User: The target is a DUF5640 domain-containing protein from Flavobacteriia.

Target sequence: MKILKKLSFALLTLMLLFSFTAPDGEHVGKWKGKDKGDIGFLTLSSDGYATFEFNGQTMGGKSYDHQGTKAAMKYTVNDGTSPTSIDFIILDLEEDTELGRLKGIINMKTSNEMEMAISFGGGAGRPTDFSNDAIVFNRMK

Starting minibinder: SYVERQAARLPGMSIPARFFGMFLLIIDDHLIRKNPGDPELIRRIERNWERTIEEFREFRRRNQQ

In silico complex, binder last:
């Protein structure tokens, strides 16, 4: 009984420790975005990785390959700006270097609706509002 | 730069297509800059990108019927 009770308390304590970790940001989860008849799926993990699926193809996360380059896609969110900033960062896994990034902004319209605008212009700066090149991501599940 | 030239061809595409395409272009641009003396690699990258763009456009046409 003592070992079984200790094991049971250890499992309960472990569950409570998971409950006491910092809560995931509201942006964390799987999101569905629709624009001009196209659908993309964006996954933002709690450990800072982004995965994007389009046309049945998936890219990003902790490891993916393109043209023989092994890469990862991380993301960062900065609530210290208005609108909230989001960056998508492509890393070379073999050289451990940043290859480039996309700069954007988000607005959590509700816990289930994330508005996002991204600068697609290469050298362009971060968007300042959602008037152009913006999409609403709806939380899945 | 290569990224800027190819990104200029994305206007009119959906945000999901542009988003996916930019992740490919960032890697492609790095490879081109890292290998300036390898024209076969550069041509392969450019050919693959043209195929990718056409696939985005064909998928759009099928889904707009």

Model: All structures and binding outcomes here are predictions from modeled complexes, not measurements.

User: Phe23, in the binder's second helix, touches the target's Met59, Met73, Phe88, Ile90 and Leu102. Is Phe23→Leu beneficial, detrimental or neutral?

Model: Beneficial, as predicted, so this candidate becomes the baseline. Leu23 keeps Met59 and Met73 and makes a backbone hydrogen bond to target Tyr64. Binder Phe19 now reaches Met73, while binder Ile27 loses Ile90. The smaller side chain may let the helix settle more comfortably into this hydrophobic surface.

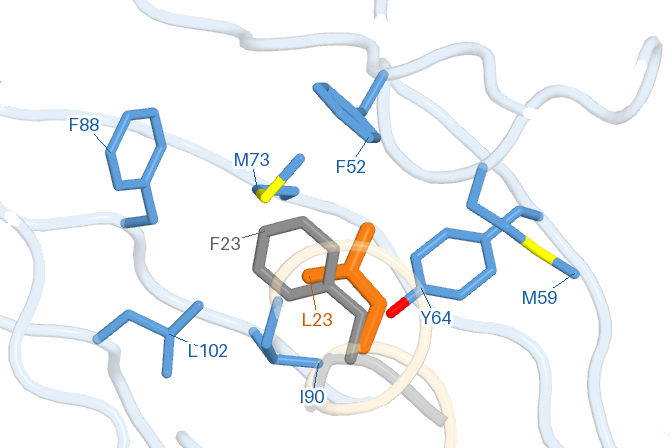
Phe23→Leu, with the old side chain gray, the new one orange, and target residues including Met59, Tyr64 and Met73 blue. The close-ups each come from a single predicted structure, whose polar contacts are dashed; only those that persist from model to model count as bonds in the text.

User: Binder Lys34 forms a salt bridge with target Glu95, and Arg44, in the binder's third helix, hydrogen-bonds to target Gln67. Do Lys34→Arg and Arg44→Asp compromise binding?

Model: No, predicted binding matches the baseline, which stays. Arg34 preserves the positive charge and the salt bridge. Asp44 has no steady partner, suggesting that the Gln67 bond is dispensable.

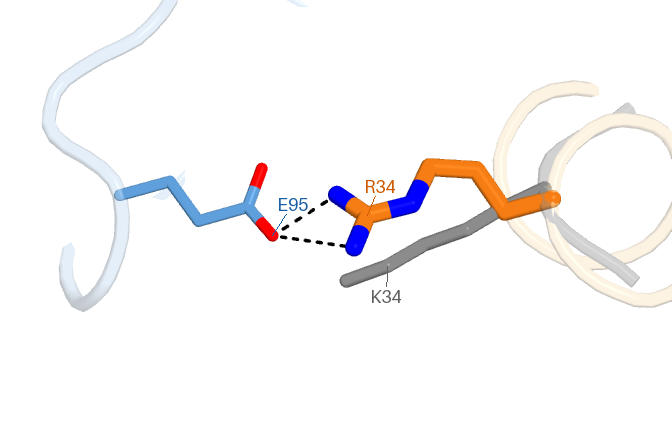
Lys34→Arg beside target Glu95.

User: In the second helix, Arg18 touches target Phe120 and pairs with Asp133, while Phe19 sits among the target's Phe52, Met73, Phe88, Leu102, Ile118 and Phe120. How do Arg18→Phe and Phe19→Leu change binding?

Model: They erode predicted binding and are dropped. Phe18 lies against target Ile118, Ser119 and Phe120 but cannot form the salt bridge, and Leu19 retains only Phe52 and Ile118. Binder Pro16 and Ile45 also lose target Phe52 and Gln67, respectively. The lost charge pair, the emptier pocket or both could be responsible.

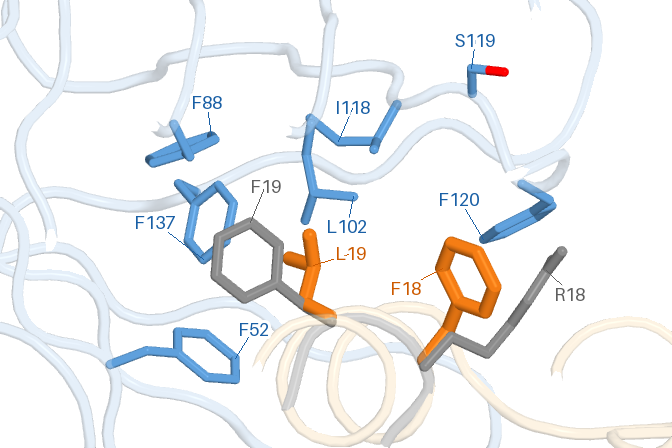
Arg18→Phe and Phe19→Leu with target Phe52, Phe88, Leu102, Ile118 and Phe120.

User: Binder Phe20 rests against target Phe52, Phe54, Gln57 and Met59, and binder Asn48 grazes Gln67. Is binding worse or better with Phe20→Met and Asn48→Leu?

Model: Neither, by prediction, so the baseline stands. Met20 keeps those partners and adds target Glu53, while Leu48 remains peripheral. Binder Ile26 loses target Leu102, and binder Arg44 loses its Gln67 bond. A flexible hydrophobic chain seems able to replace the ring at position 20.

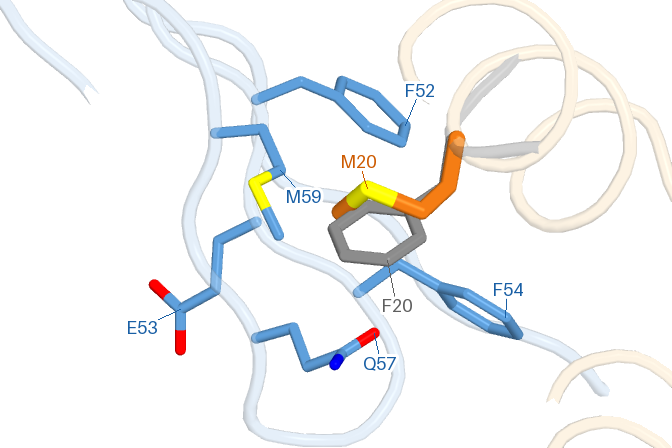
Phe20→Met with target Phe52, Glu53, Phe54, Gln57 and Met59.

User: Binder Arg18 meets target Phe120 and Asp133, and binder Arg44 bonds to Gln67. Do Arg18→Lys and Arg44→Asp strengthen binding?

Model: No, modeled binding stays about the same, and neither is kept. Lys18 maintains both the Phe120 contact and the Asp133 salt bridge, so either positive residue appears to serve. Asp44 only brushes Gln67.

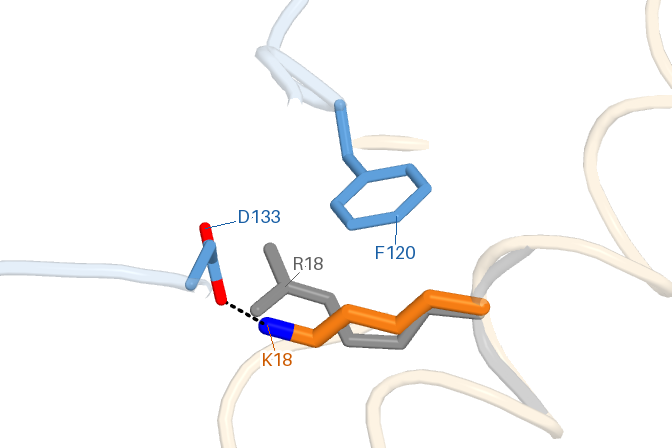
Arg18→Lys with target Phe120 and Asp133.

User: Ile15 begins the binder's second helix, touching target Asp35, Phe120, Asp133, Ala134 and Ile135. Would you expect Ile15→Leu to help engagement?

Model: No, predicted engagement seems unaffected, and Ile15 stays. Leucine loses the packing against Asp35 but retains a backbone hydrogen bond to it, along with the other contacts. Branching probably matters little here.

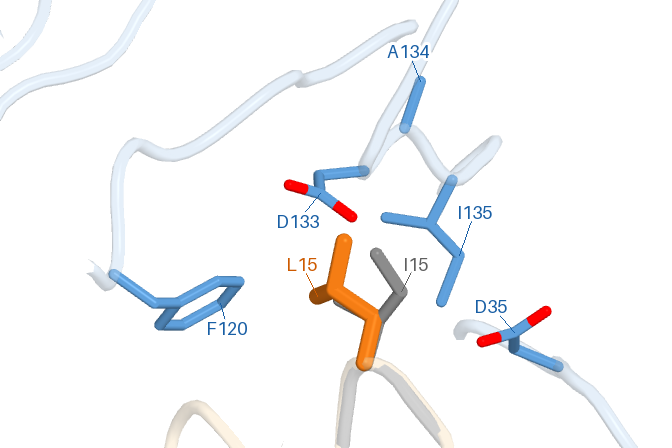
Ile15→Leu with target Asp35, Phe120, Asp133, Ala134 and Ile135.

User: Binder Ala17 touches target Phe54. Which label fits Ala17→Val: beneficial, detrimental or neutral?

Model: Neutral in the predictions, so it is not carried forward. Val17 still meets Phe54. In the binder's third helix, Phe59 replaces Phe56 against that ring, and Asn63 bonds to target Asp38. Small rearrangements apparently absorb the extra bulk.

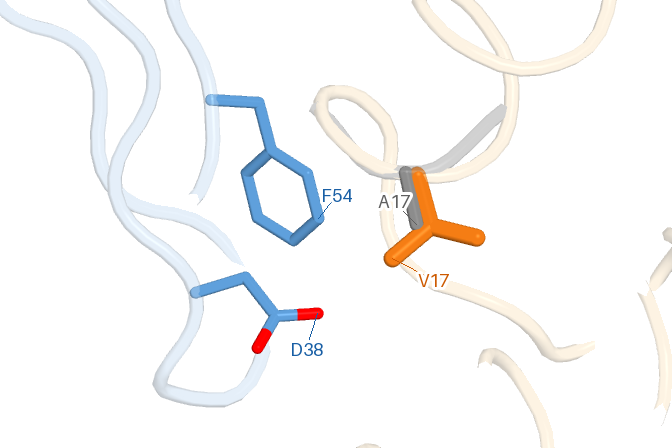
Ala17→Val near target Asp38 and Phe54.

User: Binder Ile26 lies against target Ile90, Leu99, Gly100 and Leu102. Does Ile26→Trp compromise binding?

Model: No, computed binding is comparable, and the baseline holds. Trp26 keeps all but Leu102. Binder Ile27 gains target Ala71, and binder His30 bonds to target Asp92. The site seems to accommodate a large ring without rewarding it.

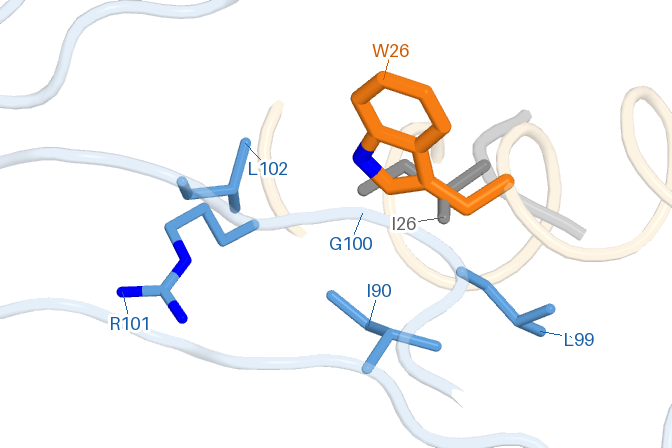
Ile26→Trp with target Ile90, Leu99, Gly100 and Leu102.

User: Binder Arg44 bonds to target Gln67, which binder Asn48 skims. What do Arg44→Asn and Asn48→Tyr do to binding?

Model: They leave predicted binding as is and are set aside. Asn44 hardly reaches Gln67, while Tyr48 leans on target His66. Either the new contact offsets the lost bond, or neither matters much.

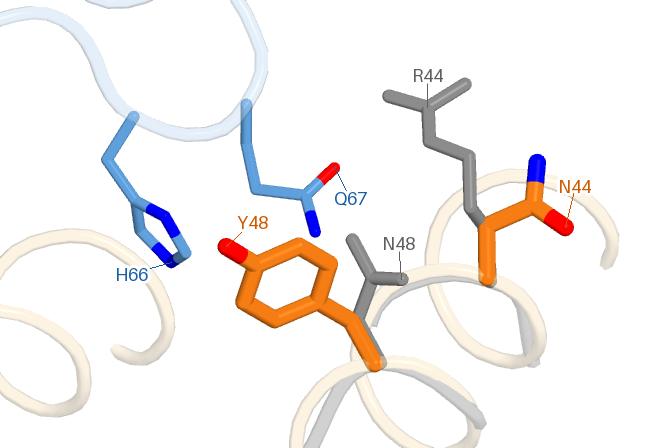
Arg44→Asn and Asn48→Tyr with target His66 and Gln67.

User: Glu4, in the binder's first helix, just reaches target Gly122 and Gly123. Is binding worse or better with Glu4→Ser?

Model: Neither; the prediction is essentially unchanged, so Glu4 remains. Ser4 grazes only Gly122, and binder Ile45 loses target Gln67. This position is probably too peripheral to contribute much.

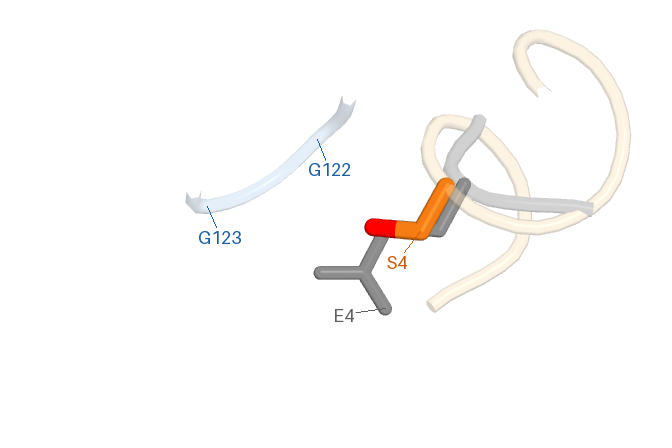
Glu4→Ser near target Gly122 and Gly123.

User: Leu24 in the second helix touches target Met59 and His66, and Phe59 in the third touches target Asn55. Do Leu24→Met and Phe59→Leu strengthen binding?

Model: Yes, they strengthen predicted binding, and both join Leu23 in the baseline. Met24 keeps the same partners, while Leu59 touches target Phe54 as well as Asn55. Binder Phe20 gains target Thr58, binder Ile27 regains Ile90, and binder Phe19 loses Met73. Binder Arg60 also comes near the like-charged target Lys36. Flexible methionine and smaller leucine may improve the fit, but their contributions cannot be separated.

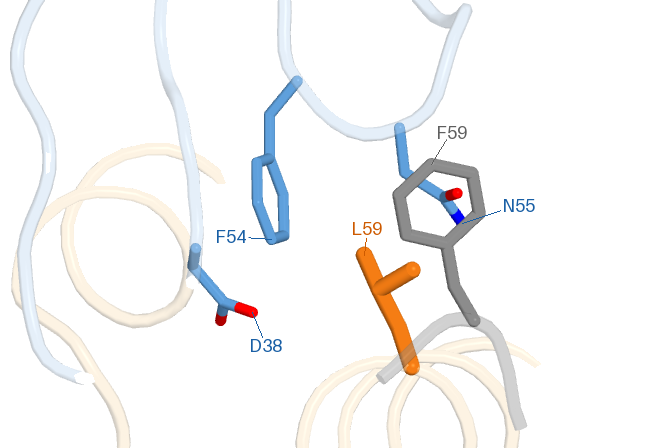
Phe59→Leu with target Asp38, Phe54 and Asn55.

User: Binder Ile27 nestles among target Tyr64, His66, Thr69 and Ile90. Should Ile27→Gln help engagement?

Model: No, modeled engagement is about equal, and Ile27 stays. Gln27 loses Thr69 but keeps the others and hydrogen-bonds to Tyr64. Binder His30 bonds to target Asp92, and binder Lys34 settles against Glu95. The polar bonds may compensate for reduced hydrophobic contact.

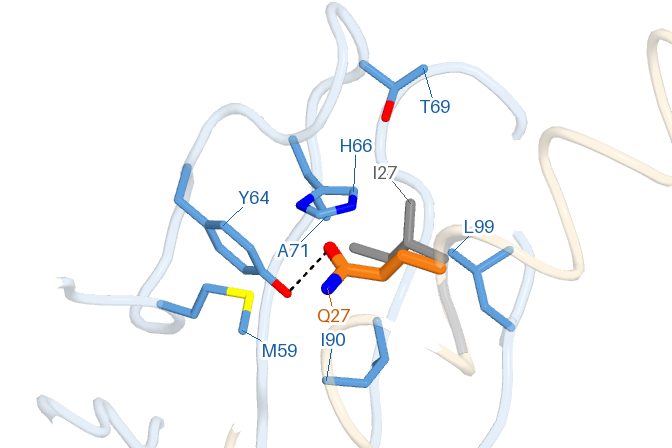
Ile27→Gln with target Tyr64, His66, Thr69 and Ile90.

User: Binder Arg60 lies against target Lys36, both positively charged. Is Arg60→Tyr beneficial, detrimental or neutral?

Model: The prediction is neutral, leaving the baseline in place. Tyr60 removes the like-charge pairing and scarcely contacts Lys36. Any repulsion may be mild, or its relief may be offset by lost packing.

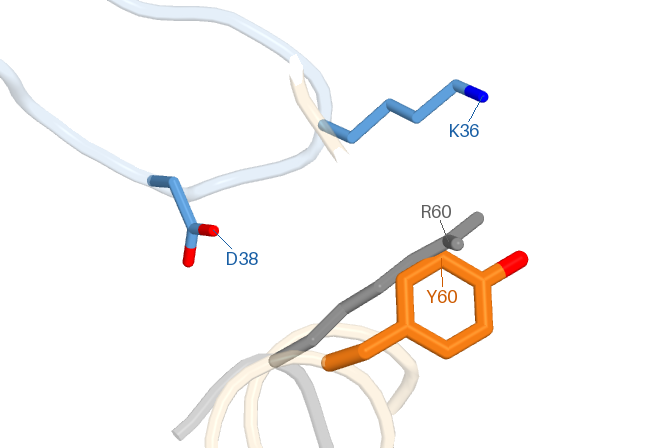
Arg60→Tyr near target Lys36 and Asp38.

User: Binder Arg44 bonds to target Gln67, and binder Asn48 brushes His66 and Gln67. Do Arg44→Thr and Asn48→Leu compromise binding?

Model: No, this candidate is predicted to match the baseline and does not replace it. Thr44 only grazes Gln67, and Leu48 makes the same faint contacts as asparagine. The hydrogen bond again looks optional.

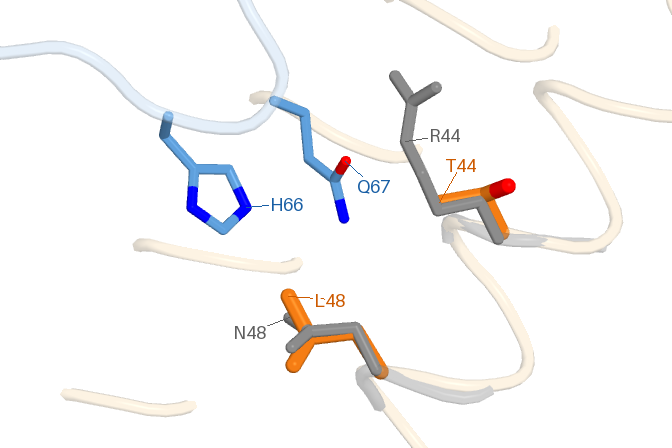
Arg44→Thr and Asn48→Leu with target His66 and Gln67.

User: Binder Asp28 hydrogen-bonds to target His66, and binder Lys34 pairs with Glu95. How do Asp28→Ser and Lys34→Arg affect binding?

Model: They leave computed binding about where it is, and neither is adopted. Ser28 bonds to target Gln67 instead, which loses its contacts with binder Arg44 and Ile45. Arg34 rests against Glu95 and keeps the salt bridge. This polar edge seems to accept different bonding arrangements.

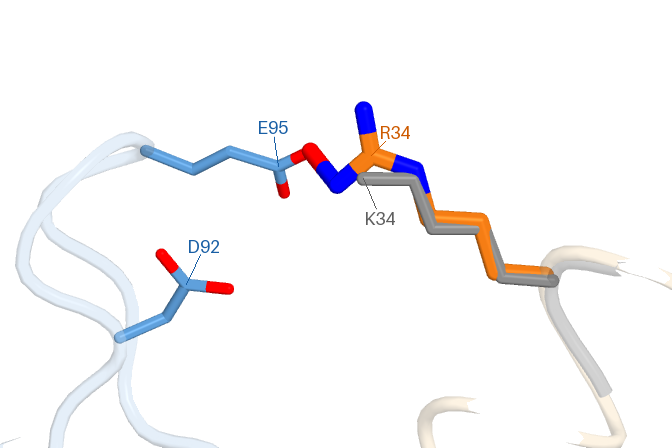
Lys34→Arg with target Asp92 and Glu95.

User: Binder Ile27 still touches target Tyr64, His66, Thr69 and Ile90. Is binding worse or better with Ile27→Arg?

Model: Worse, by prediction, so the substitution is dropped. Arg27 retains only His66. Binder Ile26 loses target Leu102, and binder Arg44 and Ile45 lose Gln67, although binder His30 gains a bond to target Asp92. Since glutamine is tolerated, the likely problem is arginine's length or charge in a partly hydrophobic site, rather than polarity itself.

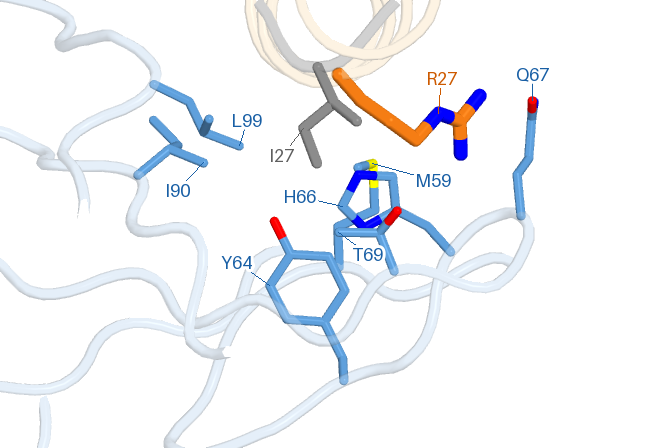
Ile27→Arg with target Tyr64, His66, Thr69 and Ile90.

User: Met13, in the loop before the binder's second helix, lightly touches target Lys36. Does Met13→Phe strengthen binding?

Model: Yes, predicted binding is stronger, and Phe13 enters the baseline. It too only brushes Lys36. Binder Phe20 loses target Thr58, and the charge of binder Arg60 no longer sits near Lys36, though removing that charge with tyrosine gives no predicted gain. The contacts do not explain this result.

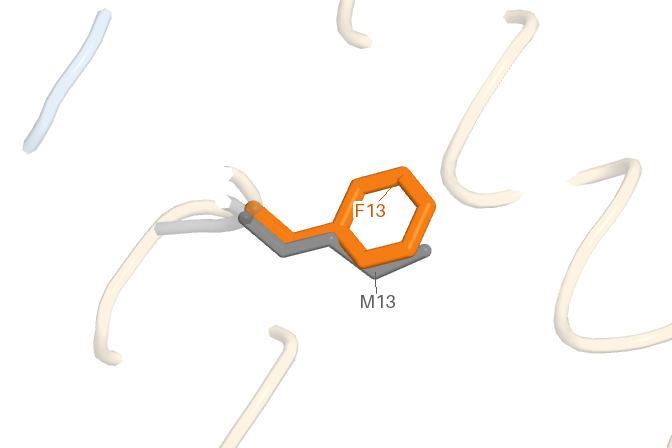
Met13→Phe, with no target residue close enough to be drawn.

User: Which candidate is best overall, and what does this target want from a binder?

Model: The best carries Met13→Phe, Phe23→Leu, Leu24→Met and Phe59→Leu, and its predicted binding is far better than that of the starting design.

Its sequence: SYVERQAARLPGFSIPARFFGMLMLIIDDHLIRKNPGDPELIRRIERNWERTIEEFRELRRRNQQ

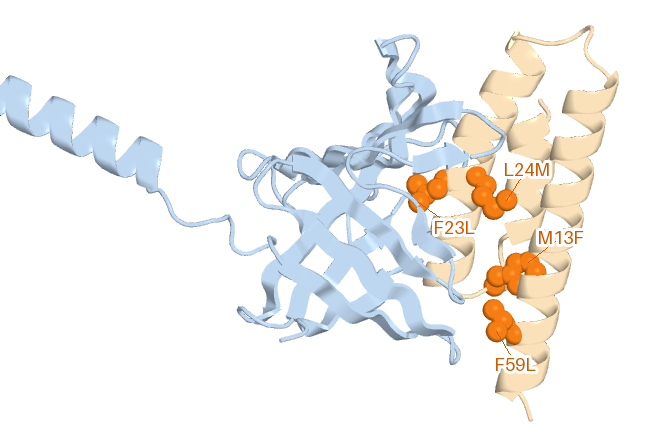
The whole final complex, with the target pale blue, the binder pale orange, and side chains that differ from the start as orange spheres.

The predictions favor a helix that lays hydrophobic side chains across the target's strands, here through binder positions 15, 16, 19, 20, 23, 24, 26 and 27. They prefer leucine to phenylalanine at 23, Met24 together with Leu59, and, for unclear reasons, phenylalanine at 13. Leucine at 15, valine at 17, methionine at 20, tryptophan at 26 and glutamine at 27 are tolerated without gain.

Around that core, lysine or arginine at binder positions 18 and 34 pairs with target Asp133 and Glu95, respectively, while the substitutions tried at 4, 28, 44, 48 and 60 make little predicted difference. The predictions argue against arginine at 27, and against giving up the positive charge at 18 together with the aromatic ring at 19.